The target was 4a-hydroxytetrahydrobiopterin dehydratase.

Target sequence: MRTVSRRLLSTTARLLTEEQRRQLPSAWKAVDGRDAIQRQFVFQDFNTAFGFMTRVALLAETMNHHPEWFNVYNRVDITLTTHDCKGLSTNDLAMANAIDKFAEAHV

Starting minibinder sequence: MDLTQDELFIEIAKLLKEIFPSYILKTKTSEEGYEIIIESEYSSNYIFFKKGDEEDKEKMKKLKKTLSKDLSEHKKALQ

A model of the two together, with the target as the first chain:
Amino acid sequence: MRTVSRRLLSTTARLLTEEQRRQLPSAWKAVDGRDAIQRQFVFQDFNTAFGFMTRVALLAETMNHHPEWFNVYNRVDITLTTHDCKGLSTNDLAMANAIDKFAEAHV
Amino acid sequence: MDLTQDELFIEIAKLLKEIFPSYILKTKTSEEGYEIIIESEYSSNYIFFKKGDEEDKEKMKKLKKTLSKDLSEHKKALQ
């Protein structure tokens, strides 16, 4: 018999506790009027920005958790929130950390 | 190196469908160029490449290479 409890936890995200909110990466800023965080990324050119977006898109499919994002040329604006709980969840925290690592690899 | 711009566009669209499977991918070819729209409920991205333009053909080659590399690296990381 296999246990899948850790897998299911990632698909049933709940609002972050106050302790978990203190763990949010500092480069991500609170969105005024929403329980959401956002960060702007600027790369050398379009191809570099889109390569970064590709890594984020692939992670989003693995997590079944998709960001709100916008791309113009070399800029990518990413907003993280969880619609199901109308705020920040553990999925947003995990994704913010992974996205930061992707950006470091492409910068 | 021997791919035409039309062939590059087809390959790019195939790669994007693998990378963005939860998105609606809309593609259009016209006399002016190649258009790609990647849409979801919360996002919309627009890409355009001018047809018959050498600079844009080079951008398409680079994009194909980047998408292929990132997809391959992602698949390796899942193993």

All structures and binding outcomes described here were predicted by computation, and none was measured.

## Design 1: S43D and L67S

The binder's S43, in strand 3, hydrogen-bonded to target W69, including its backbone, while L67 in helix 2 lay against target F50 and T54. Together, S43D and L67S were predicted to be very harmful. No reliable binding mode emerged, and this design alone could not separate the two effects.

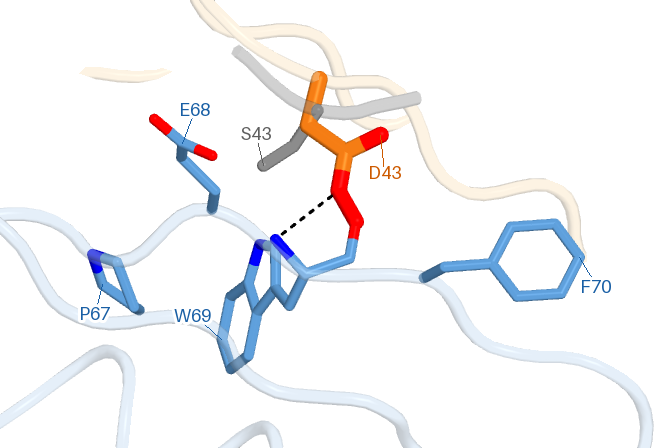
S43D beside target P67, E68, W69 and F70, with the old side chain in gray, the new one in orange and target residues in blue. These views use one predicted model apiece and draw its polar contacts as dashes; a bond that most other predictions lack is treated as absent in the text.

## Design 2: S43D

S43D alone replaced the serine that bonded to target W69. Predicted affinity again fell sharply, and the binder could not be placed with confidence. Aspartate probably failed because it could not donate a hydrogen bond as serine did, and brought negative charge near target E68.

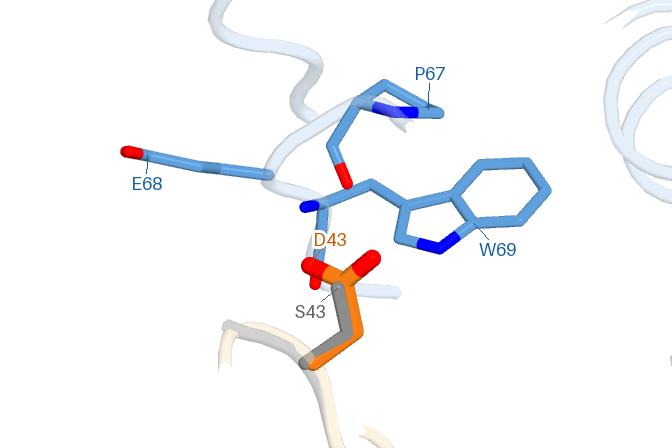
S43D laid onto the earlier design's pose, with target P67, E68 and W69.

## Design 3: I24E

I24E introduced an acid into binder strand 1, where isoleucine had made no lasting contact with the target. The replacement was predicted to be harmless but was not kept. Glutamate likewise found no steady partner, consistent with a position outside the interface.

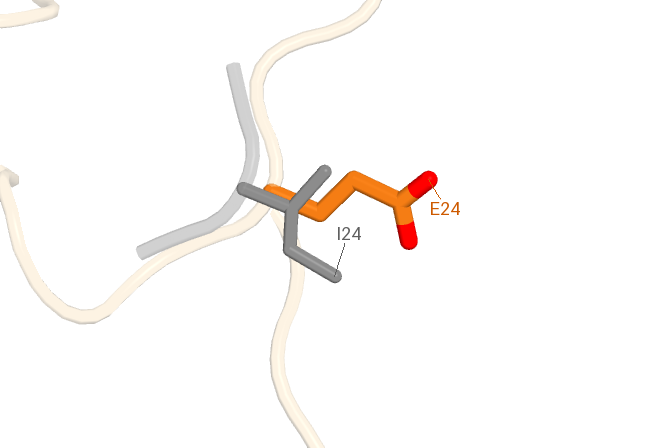
I24E, with no target residue close enough to be drawn.

## Design 4: E73Q

In binder helix 2, E73Q neutralized a glutamate that formed a salt bridge with target R55. Predicted affinity was essentially unchanged, and the starting design remained the running best. Glutamine made no stable target contact, suggesting that the bridge contributed little, as is common for ion pairs exposed to water.

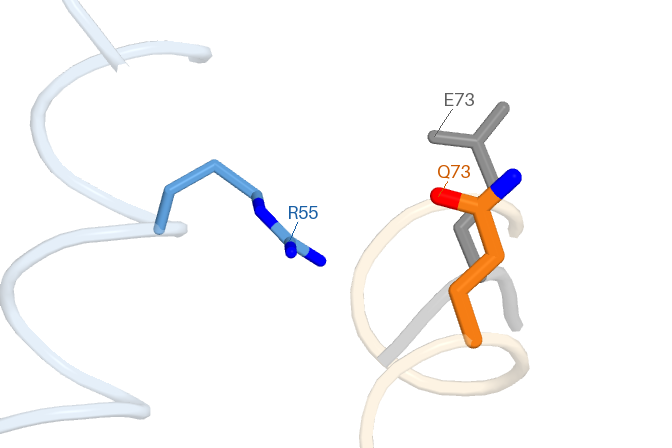
E73Q with target R55.

## Design 5: I19T and Y42T

I19T altered a helix 1 residue that touched target T54 and L58, and Y42T removed a strand 3 ring resting on target E68. The result was expected to be a weaker binder. Its placement was uncertain. The small, polar threonines may have covered too little surface, although neither was tested alone.

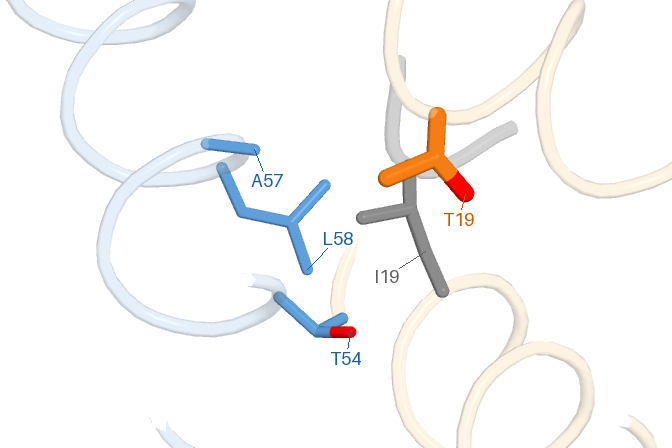
I19T with target T54, A57 and L58.

## Design 6: I47M

The binder's I47, in strand 3, sat against target F46 and F50. I47M left predicted affinity about level and was not carried forward. Methionine reached the same two rings, so another hydrophobic side chain apparently served equally well. Elsewhere, binder N45 gained a hydrogen bond to target N71, and the backbone bond to target N47 shifted from binder L63 to K62.

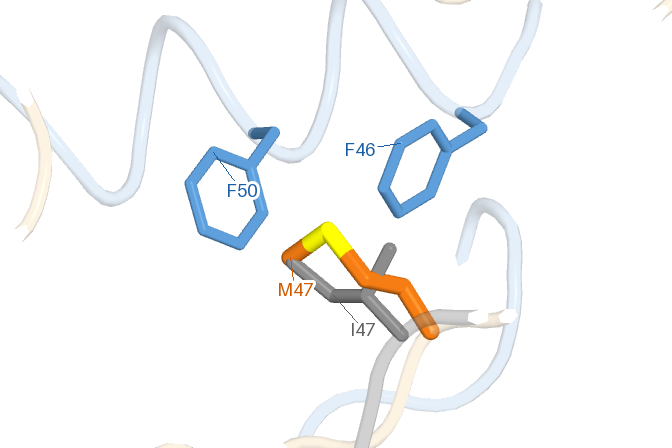
I47M with target F46 and F50.

## Design 7: F20V

F20V shortened a binder loop residue nestled among target F50, A57 and W69. Predicted affinity fell relative to the running best. No well-defined complex was obtained, plausibly because valine could not span the hydrophobic surface that the ring had covered.

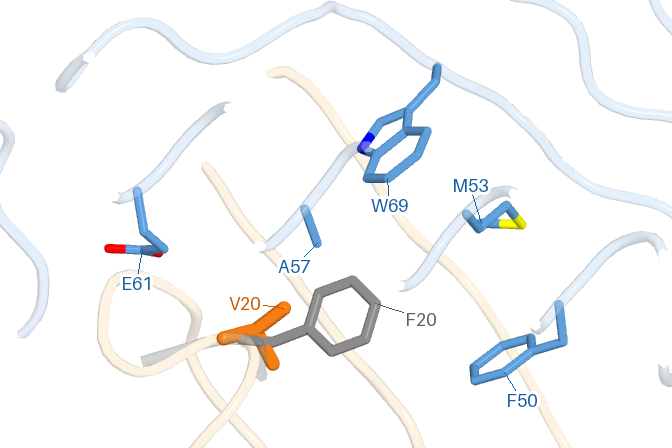
F20V with target F50, M53, A57, E61 and W69.

## Design 8: F20L and L78S

F20L removed the same ring from target F50, A57 and W69, while L78S changed a helix 2 residue that only grazed target T62. This design was expected to be a much weaker binder, and it had no dependable bound arrangement. Loss of the ring was a plausible cause given F20V, but serine might also have destabilized the helix.

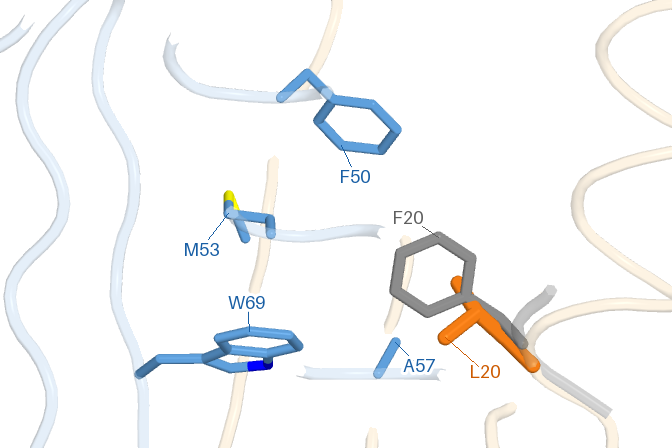
F20L with target F50, M53, A57 and W69.

## Design 9: H74T

H74, in binder helix 2, leaned on target L58. Its replacement, H74T, was predicted to be harmful and left the binding mode unresolved. Threonine, short and branched near the backbone, may have failed to reach the leucine or suited the helix poorly.

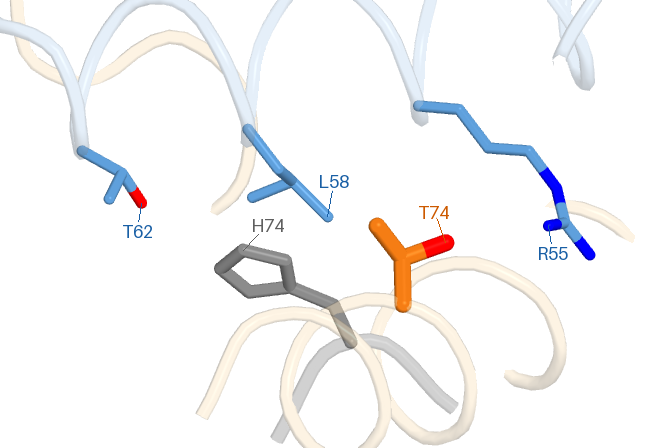
H74T with target R55, L58 and T62.

## Design 10: L16V and E73M

L16V trimmed a helix 1 residue in contact with target F50, and E73M removed the acid paired with target R55. Predicted affinity fell steeply, with no trustworthy placement of the binder. Because E73Q had been tolerated, the shortened contact with F50 seemed the likelier cause, though an effect of methionine could not be excluded.

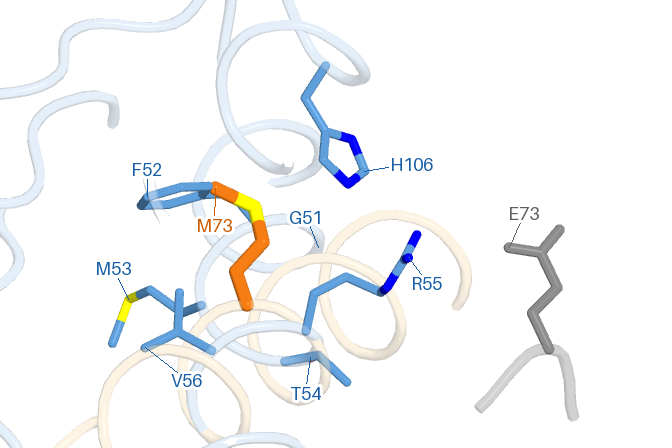
E73M laid onto the earlier design's pose, with target residues including G51, T54 and R55.

## Design 11: S44R and N45A

S44R and N45A changed neighbors in binder strand 3. S44 had only brushed target W69, and N45 had lightly touched target M53, W69, F70 and N71. Predicted affinity rose greatly, and this design became the running best.

R44 formed backbone-to-backbone hydrogen bonds with target W69 and N71 and lay against target F70, while A45 fitted against W69 and N71. Binder Y46 gained a backbone bond with target N71, and binder I38 and F49 met target F50 and F46, respectively. Binder S43 lost a bond to target W69, L63 its bond to target N47, and L67 its contact with target F50. Closer pairing of the binder and target strands probably outweighed these losses, although neither replacement could be credited alone.

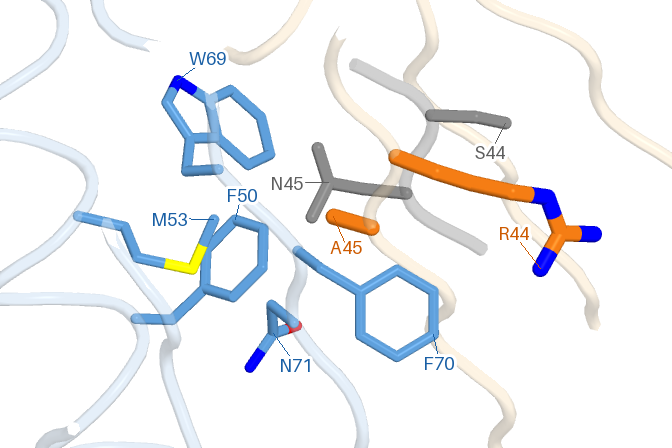
S44R and N45A with target F50, M53, W69, F70 and N71.

## Design 12: R44N

R44N exchanged the binder's new arginine, which touched target F70 and paired with the backbone of target W69 and N71. The replacement was predicted to be harmful. Asparagine preserved the backbone bonds but lost the F70 contact, suggesting that arginine's long side chain added something beyond strand pairing.

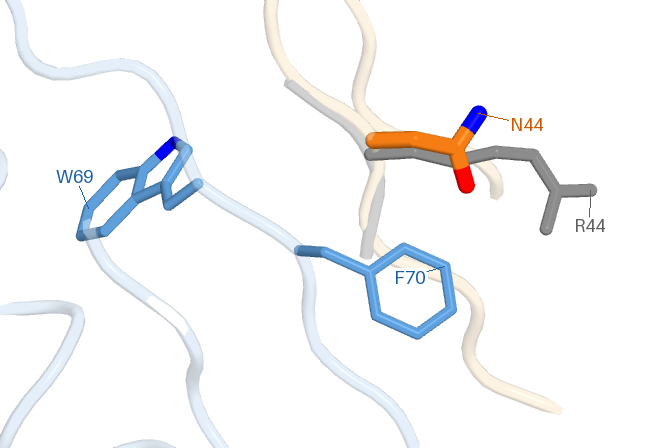
R44N with target W69 and F70.

## Design 13: F20W and K62N

F20W enlarged the binder ring lodged against target F50, A57 and W69, and K62N altered a helix 2 residue that scarcely reached target N47. The pair was expected to give a weaker binder. Tryptophan retained A57 and W69 but traded F50 for target M53, whereas N62 remained marginal. The larger ring may have fitted less well, though its effect was not isolated.

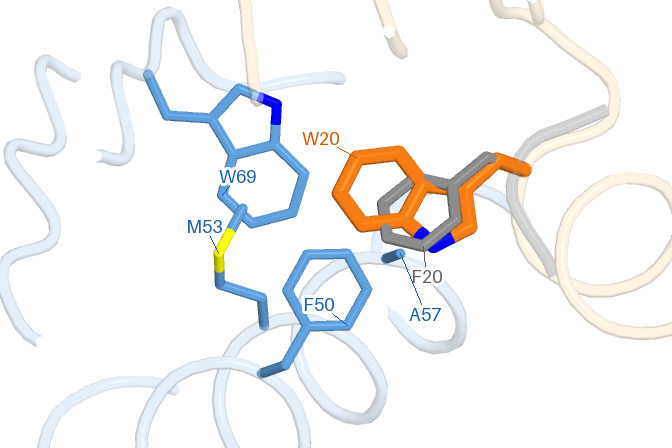
F20W with target F50, M53, A57 and W69.

## Design 14: K59E

K59E reversed the charge of a helix 2 residue in glancing contact with target N47. It was predicted to be helpful and joined S44R and N45A in the running best. Glutamate rested against target F46, presumably through its methylene groups, although that contact did not explain any preference for negative charge.

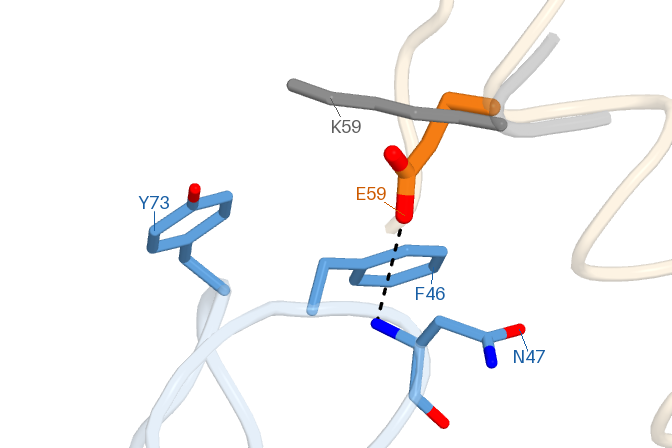
K59E with target F46, N47 and Y73.

## Design 15: D70N

In the running best, D70 of helix 2 touched target T54. With D70N, predicted affinity rose, and the replacement was retained. Asparagine hydrogen-bonded to target T54 and the backbone of target G51, and lay alongside target R55. Binder F20 also gained contact with T54, and binder L67 regained target F50. The likely advantage was that an amide could donate hydrogen bonds where a carboxylate could only accept them.

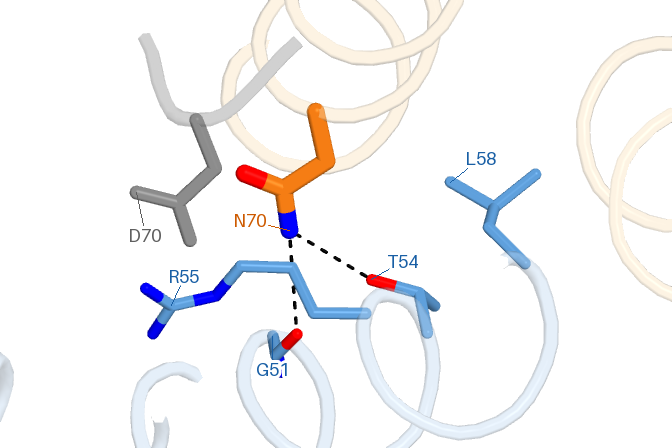
D70N with target G51, T54, R55 and L58.

## Design 16: P21K

P21K replaced a binder loop proline adjoining target E61. It was predicted to be harmless, without a gain, and was not adopted. Lysine kept the contact but formed no salt bridge, which may explain why the opposite charges brought no benefit.

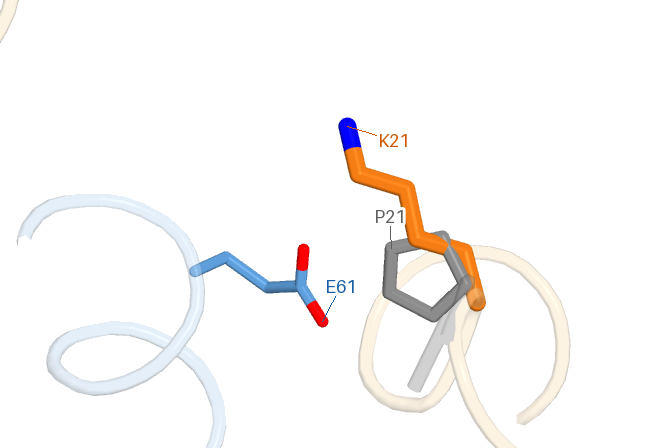
P21K with target E61.

## Design 17: E55K

E55K reversed a charge in binder helix 2 at a position with no persistent target contact. Predicted affinity held steady, and the running best stood. Lysine also stayed clear of the target, so charge here appeared to matter little.

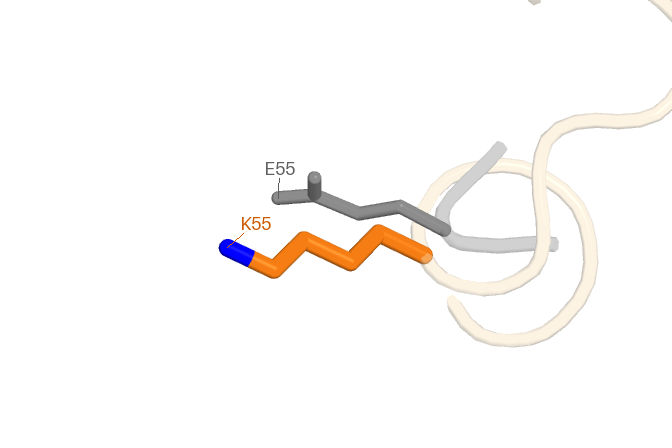
E55K, with no target residue near enough to be shown.

## What the predictions favored

The best design overall carried S44R, N45A, K59E and D70N. It was expected to be a much stronger binder than the starting design, and its interface was modelled with confidence.

Final sequence: MDLTQDELFIEIAKLLKEIFPSYILKTKTSEEGYEIIIESEYSRAYIFFKKGDEEDKEEMKKLKKTLSKNLSEHKKALQ

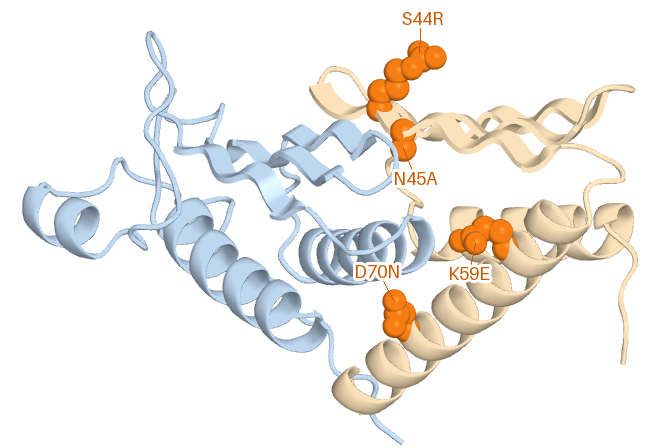
The final complex, with the target in pale blue, the binder in pale orange and side chains that differ from the start as orange spheres.

The predictions favored a binder that paired with the target strand at W69 to N71 while covering the neighboring helical surface. Along binder strand 3, this meant serine at 43 for hydrogen bonding, and a long arginine at 44 combined with a small alanine at 45. Against target F46, F50, A57 and L58, the favored binder residues were phenylalanine at 20, a hydrophobic isoleucine or methionine at 47 and histidine at 74, accompanied by L16, I19, L63 and L67, whose individual contributions were not isolated. Binder helix 2 fared best with glutamate at 59, beside target F46, and a neutral hydrogen-bond donor at 70, facing target G51 and T54.

The predictions argued against aspartate at binder position 43, asparagine in place of R44, threonine at 74 and valine at 20. Leucine or tryptophan at 20 and smaller residues at 16, 19, 42 and 67 were also disfavored, though only in paired replacements. Changing the charge at binder positions 21, 24, 55 or 73 alone offered no predicted gain.